Side-chain changes in a minibinder designed against DNA polymerase III subunit beta

The target is DNA polymerase III subunit beta from unclassified Bacteroidota, possibly a single domain of it.

Target sequence: MREDLDDIVECLRGHEHVEAAWLFGSLAQGRERPGSDLDVAVLGERPLSATDKKQLIERLARVSGRPVDLIDLQATRGPIVGRVLQDGTLLFCDDTVLYAELIKRWWFDQADWLPYRRRILKDRRERWMRS

Starting binder sequence: MSKKERELFKELNEIFRSMKKVQDRYSRRVESGSSDDELLYDMRKFLDLYKQVPKIVKKLFSLKDPESSRKESVLQQMEELLENFEEVIDELE

The two are predicted to dock like this:
């Protein structure tokens, strides 16, 4: 595992469009089994092209000997971003500004706060009107 | 990555893990119909955790060499977002 992790980091860090990377899933949680997927998230200034993504997946699979699930955080929104930040393990970060911008975007995109807030205000107004 | 950087990223990771625990509890409380006071308590816990993040990010920025006006802009936008969250929570009180 340690040798595989070093090779995985070298593979990711060597890619010109990758500035930060995380492990997530079972490997990040220390619950991996033989045959567990390698779940990796990457961040760069621009989304990876389909060709770049395919090539990176192929290299990672060769290095790790595992099926690869690769998430491009620059091109991805939704709950997976939170899972990577909250449950993942940072492998490296060569651009802290991009990392901070990702955090900010994730905070803004957590729209669940807004619906719950609106629900609370609606419930309070309805209770007062019934009284 | 330096020892100081590793410590700061570890600190951020711990904050994010704590945020997840509060988010999960908040979601369960919303689904179970918990009181507004309990929901507001969790929202204040979120805010307390969020407030720590820009402070750590600022420390990370100070360790990196390249000058960037983007660093100041990102920090300012994070602080503005936090101020808006605080105002919303204060209004729900």
């Amino acid at each position: 595992m340690r040798e595989d992790l070093d090779d995985i980091v070298e593979c990711l860090r060597g890619h010109e469009h990758v500035e930060a990377a995380w492990l997530f899933g079972s490997l990040a949680q220390g619950r991996e089994r033989p045959g567990s997927d390698l779940d990796v998230a990457v961040l760069g200034e621009r989304p990876l092209s389909a060709t770049d993504k395919k090539q990176l997946i192929e290299r990672l699979a060769r290095v790790s000997g595992r099926p690869v699930d690769l998430i491009d955080l620059q091109a991805t929104r939704g709950p997976i971003v939170g899972r990577v930040l909250q449950d993942g393990t940072l492998l490296f970060c060569d651009d802290t500004v991009l990392y901070a911008e990702l955090i900010k975007r994730w905070w803004f995109d957590q729209a669940d706060w807004l619906p719950y807030r609106r629900r609370i205000l609606k419930d309070r107004r309805e209770r007062w009107m019934r009284s | 990555m330096s020892k100081k950087e590793r410590e700061l990223f570890k600190e951020l990771n711990e904050i994010f893990r704590s945020m997840k625990k509060v988010q999960d509890r908040y979601s369960r409380r919303v689904e179970s119909g918990s009181s507004d006071d309990e929901l507001l308590y969790d929202m204040r816990k979120f805010l307390d955790l969020y407030k720590q993040v820009p402070k750590i990010v600022k420390k990370l920025f100070s360790l990196k060499d390249p000058e960037s006006s983007r660093k100041e802009s990102v920090l300012q936008q994070m602080e503005e977002l936090l101020e808006n969250f605080e105002e919303v929570i204060d209004e729900l009180e």

Binding was never measured, and every structure and effect described here is a computational prediction.

With L60N and E91D included, the binder is predicted to fall far short of the running best, here the starting design. Its Leu60, in helix 2, grazes target Thr96, and its Glu91, in helix 3, forms a salt bridge with target Arg117. Neither replacement holds a steady contact, and binder Val88 and Leu92 also lose Arg117. Aspartate keeps the charge with less reach, but the loss cannot be assigned to either mutation alone.

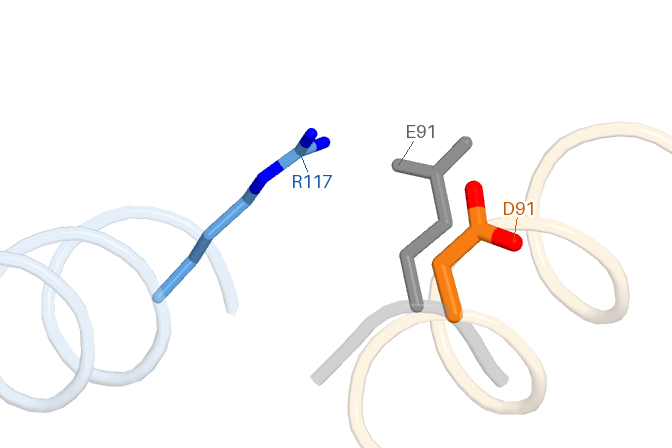
E91D near target Arg117, with the old side chain in gray, the new one in orange and target residues in blue. Each close-up shows one of several predicted models, with close polar atoms joined by dashes; the text follows the consensus of the predictions, so the two can differ.

The Q77L variant looks, in prediction, much like the running best. In helix 3, binder Gln77 lies against target Lys104 and hydrogen-bonds to it. Leucine keeps only the nonpolar contact, which suggests that the bond is dispensable. The mutation is not retained.

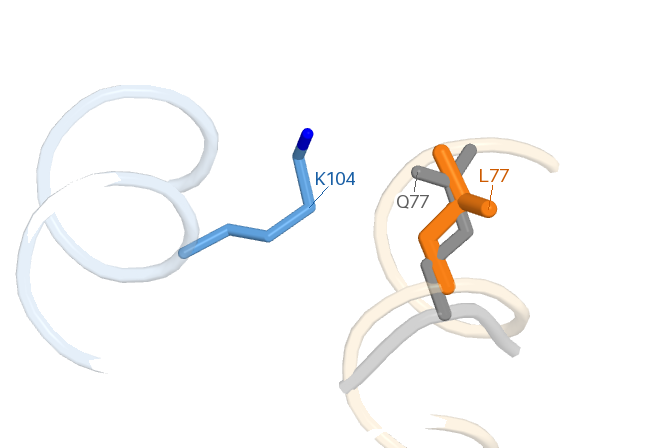
Q77L beside target Lys104.

Taken on its own, F16Y appears to disfavor predicted binding strongly. Binder Phe16, in helix 1, sits among target Leu85, Gln86, Ile103 and Trp106. The tyrosine variant cannot be placed reliably, so its contacts are unknown. Plausibly, this largely nonpolar site has neither room nor a partner for a hydroxyl group. Phenylalanine stays.

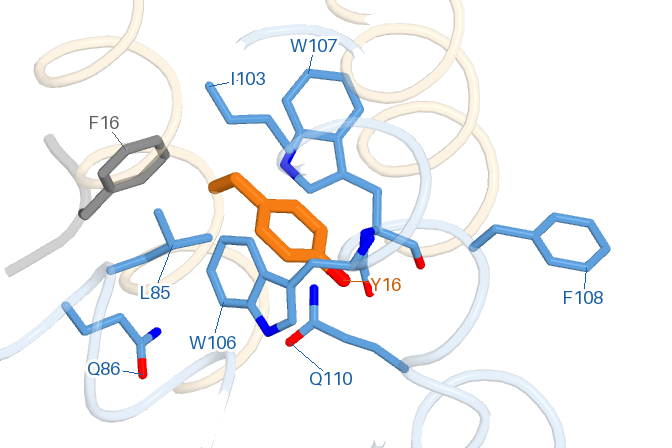
F16Y, laid onto the earlier design's pose, with target residues including Leu85, Gln86, Ile103 and Trp106.

The binder is next changed in helix 2 by L39Q and F61L, with no net effect on computed binding. Position 39 has no stable target contact before or after. Binder Phe61 covers target Thr96, Val97 and Ala100, whereas leucine reaches only the threonine and valine. A smaller hydrophobic group seems adequate here, but the pair is not adopted.

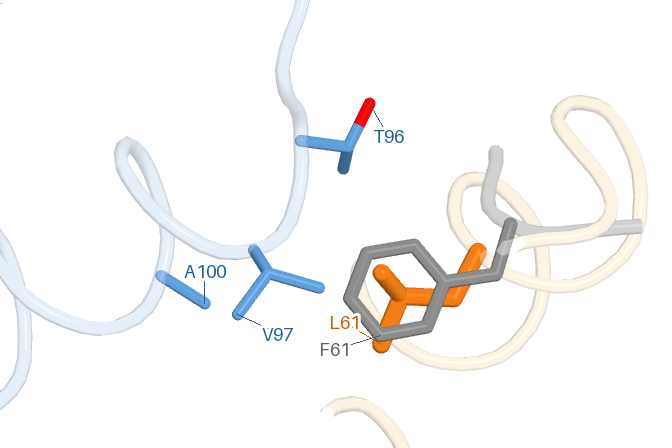
F61L with target Thr96, Val97 and Ala100.

Between F9L and the running best, the predicted advantage goes to the running best. In helix 1, binder Phe9 rests against target Leu90, Cys93 and Tyr99. Leucine loses Cys93, probably because the shorter, branched side chain cannot span this hydrophobic patch. The mutation is dropped.

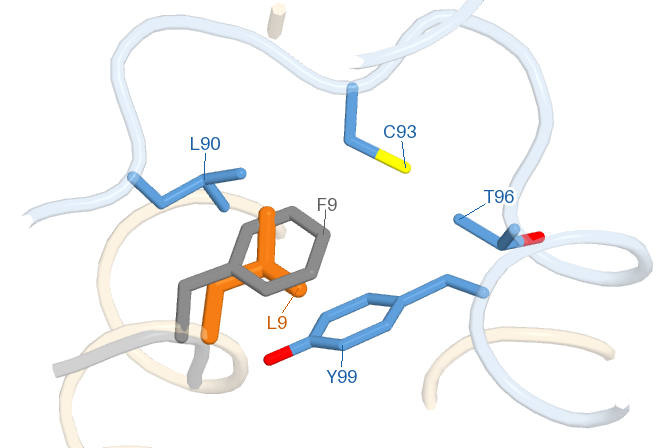
F9L with target Leu90, Cys93, Thr96 and Tyr99.

As long as it carries L12Y and E91W, the binder is expected to underperform the running best by a wide margin. Binder Leu12, in helix 1, originally meets target Tyr99, while Glu91 pairs with target Arg117. The variant adopts a different pose in which neither new aromatic residue engages the target steadily. Added bulk may be responsible, though at which position is unresolved, and both are discarded.

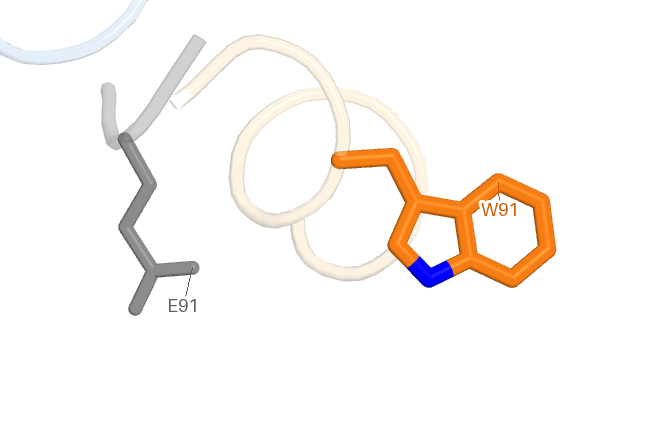
E91W, with the old binder laid onto the new pose and no target residue close enough to draw.

The Y50M variant looks like an improvement in predicted binding. Binder position 50, in helix 2, touches target Trp107 with either side chain, and binder Leu92 loses target Arg117, so the contacts do not explain the gain. Flexible, nonpolar methionine may simply fit the indole ring better than rigid tyrosine. This variant becomes the running best.

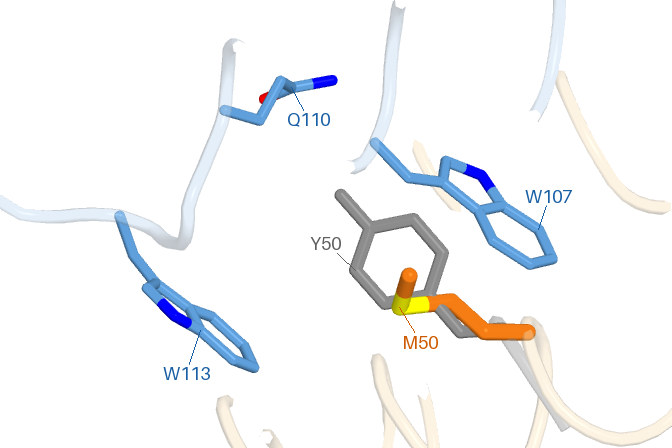
Y50M with target Trp107, Gln110 and Trp113.

By itself, E91A appears neutral for predicted binding. In the new running best, binder Glu91 already lacks a steady target contact, and alanine makes none. The salt bridge to target Arg117 thus seems inessential, which cautions against blaming its loss for the earlier double variants. Glu91 is kept.

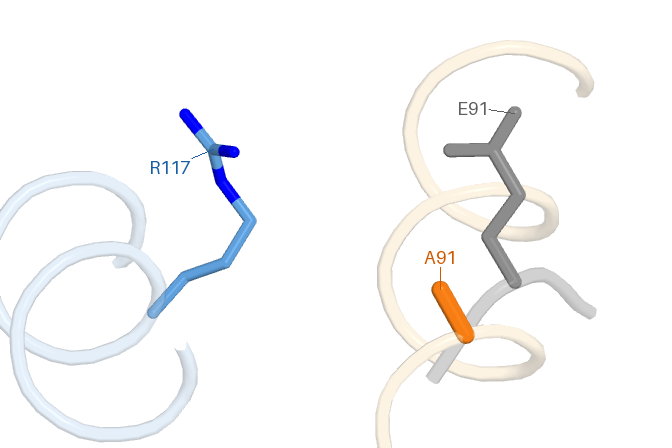
E91A near target Arg117.

The binder is then changed by F9M and P54L, and the modelled result is no net change. Unlike leucine, binder Met9 preserves contact with target Leu90, Cys93 and Tyr99, suggesting that reach matters more than aromaticity. In helix 2, binder Pro54 lies against target Trp107, which leucine only brushes. Opposing effects could be hidden in this pair, and neither is carried forward.

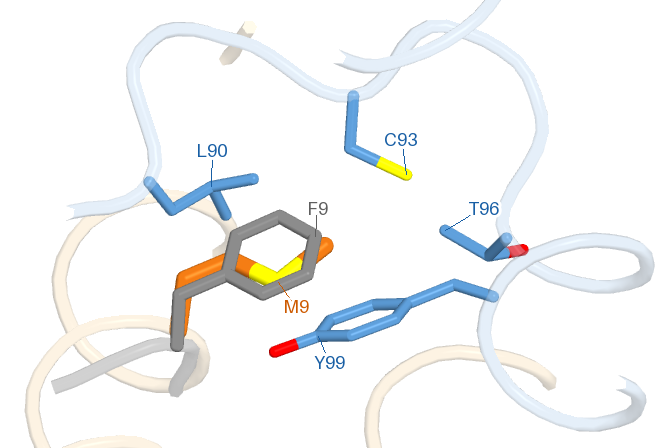
F9M with target Leu90, Cys93, Thr96 and Tyr99.

Set against the running best, L39V gives a predicted tie. Binder Leu39 now contacts target Tyr116, and the shorter valine does not. That contact therefore seems to contribute little, and the running best is unchanged.

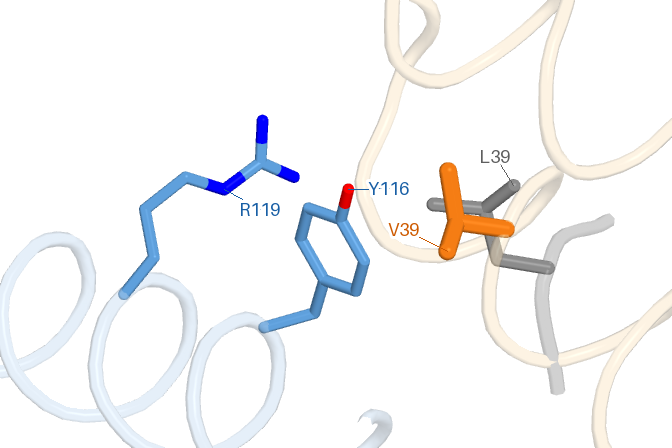
L39V near target Tyr116 and Arg119.

With N13Q and F46L included, the binder is predicted to outbind the running best. In helix 1, binder Asn13 only skims target Leu85 and Gly88. The longer glutamine hydrogen-bonds to the backbone of target Leu85, Gln86 and Gly88, and binder Arg17 also gains contact with Gln86. In helix 2, Leu46 settles against target Trp113, which Phe46 had come to touch only lightly. Either change could supply the gain, and both enter the running best.

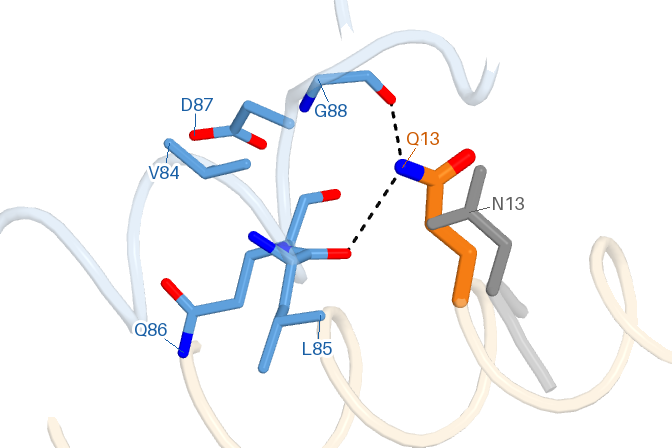
N13Q with the target segment from Val84 to Gly88.

The variant with F85L and L92V, both in helix 3, looks about even in predicted binding. Shrinking binder Phe85 gives up target Trp107 and Leu114 but keeps Trp113. Binder Val92 loses target Arg117 while retaining Ile120, Leu121 and a backbone hydrogen bond to Arg124. This end of the helix seems to tolerate smaller hydrophobic residues, though the pair is not retained.

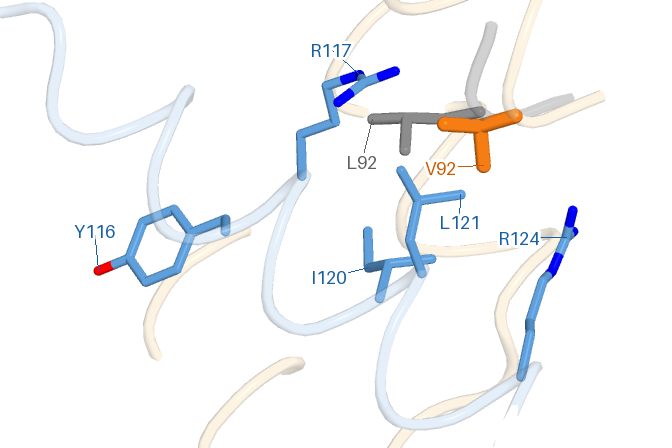
L92V with target residues including Arg117, Ile120, Leu121 and Arg124.

In isolation, Q13H appears to leave computed binding about the same. Histidine loses the hydrogen bonds of binder Gln13 and only grazes target Leu85 through Gly88. Meanwhile, binder Phe16 gains a backbone hydrogen bond to target Gln86, and binder Met19 meets target Trp106. These may compensate, or the glutamine's bonds may matter less than they appear to. Gln13 stays.

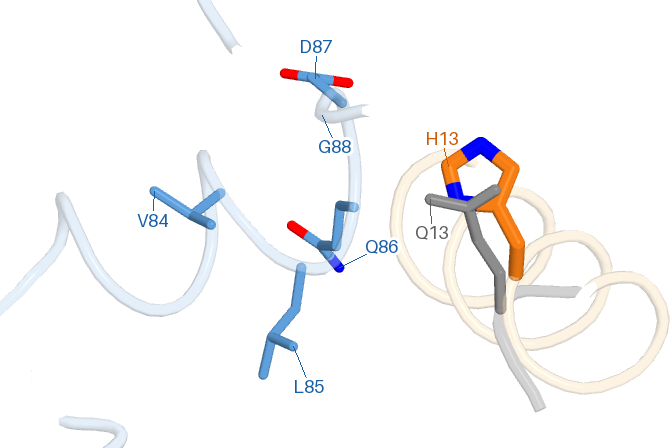
Q13H with the target segment from Val84 to Gly88.

The binder is changed by Y26D, and no net effect on binding is predicted. In helix 1, binder Tyr26 lies against target Trp113 and Tyr116. Aspartate gives up Tyr116 but hydrogen-bonds to Trp113 and forms a salt bridge with target Arg117, while binder Asp36 pairs with target Arg124. Polar contacts apparently can replace aromatic ones near these arginines, but the mutation is not adopted.

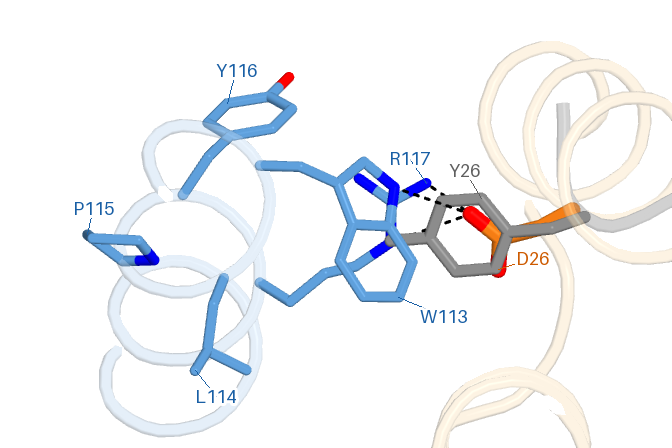
Y26D with target residues including Trp113, Tyr116 and Arg117.

K20A with L46M, compared with the running best, yields a predicted draw. In helix 1, alanine keeps only a trace of the contact between binder Lys20 and target Gln86. Binder Met46 loses the hold of Leu46 on target Trp113, and binder Gln23 loses its hydrogen bond to target Gln110. None of these interactions seems essential, and the running best stands.

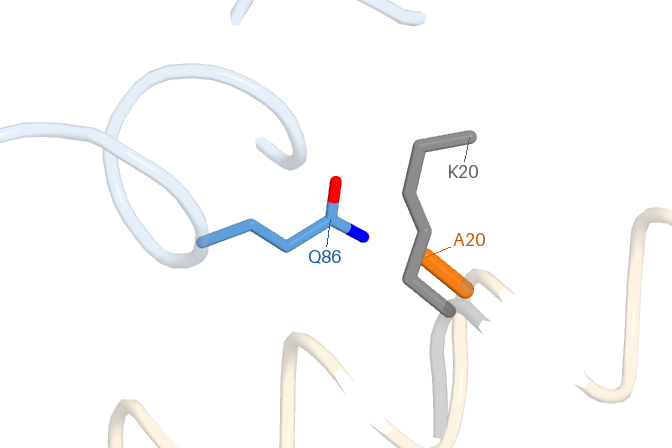
K20A beside target Gln86.

With V30E and V88D included, the binder is expected to track the running best closely. Binder position 30, in helix 1, remains marginal near target Arg119. In helix 3, binder Val88 contacts target Leu114 and Arg117, whereas aspartate meets Ile120 and forms a salt bridge with Arg124. Binder Met43, Leu46 and Phe85 all lose target Trp113, perhaps offsetting the new charge pairing. Neither mutation is kept.

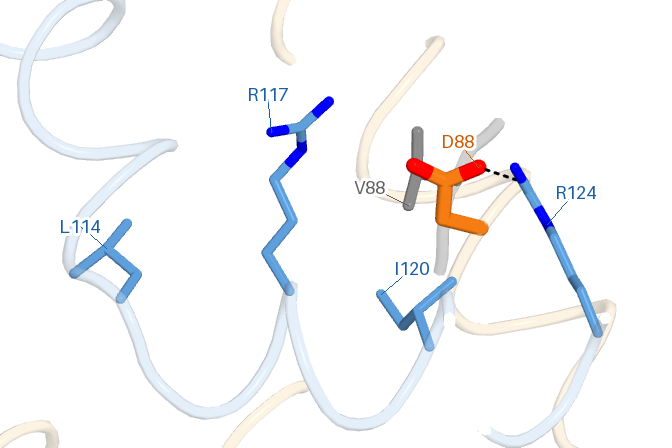
V88D with target Leu114, Arg117, Ile120 and Arg124.

The variant with R17Y and K71L looks like a step backward in predicted binding. In helix 1, binder Arg17 hydrogen-bonds to the backbone of target Gln86, while tyrosine merely brushes Gln86 and Asp87, and binder Gln13 also loses Gln86. In helix 3, Leu71 lacks the faint contact of Lys71 with target Val97. Weaker bonding around Gln86 is a possible cause, but Q13H lost similar bonds without penalty and neither mutation is isolated. Both are dropped.

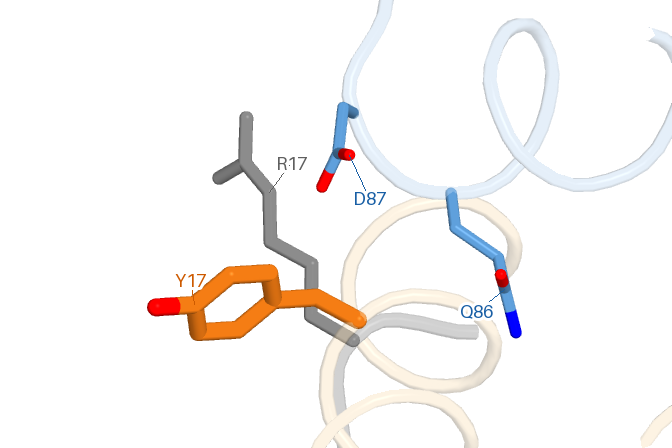
R17Y with target Gln86 and Asp87.

The overall best design carries N13Q, F46L and Y50M. It is predicted to bind far better than the starting design, with a confidently modelled interface.

Final binder sequence: MSKKERELFKELQEIFRSMKKVQDRYSRRVESGSSDDELLYDMRKLLDLMKQVPKIVKKLFSLKDPESSRKESVLQQMEELLENFEEVIDELE

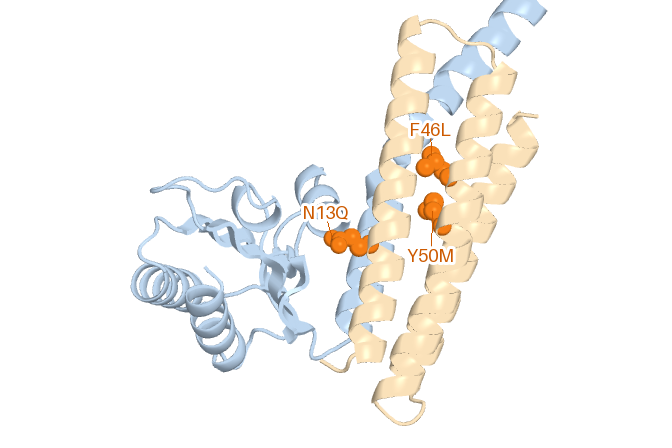
The final complex, with the target in pale blue, the binder in pale orange and side chains that differ from the start as orange spheres.

The predictions favor a binder that covers this target's hydrophobic surface with well-fitted side chains. The clearest preferences lie in binder helix 1: phenylalanine at position 16, against target Leu85, Ile103 and Trp106, and a far-reaching nonpolar residue at position 9, either phenylalanine or apparently methionine, across target Leu90, Cys93 and Tyr99. Methionine is favored over tyrosine at binder position 50, where it finally meets target Trp107 and Trp113 within a nonpolar cluster that includes binder Leu46, Met78 and Phe85. Binder Gln13 and Arg17 offer hydrogen bonds to the target backbone around Gln86, although Gln13 is favored only jointly with Leu46 and can give way to histidine.

Acidic residues facing target Arg117 and Arg124 are tolerated without predicted gain, and binder positions 26, 39 and 77 also accept change. The predictions argue against tyrosine at binder position 16, leucine at position 9, and the pairs L60N with E91D, L12Y with E91W, and R17Y with K71L.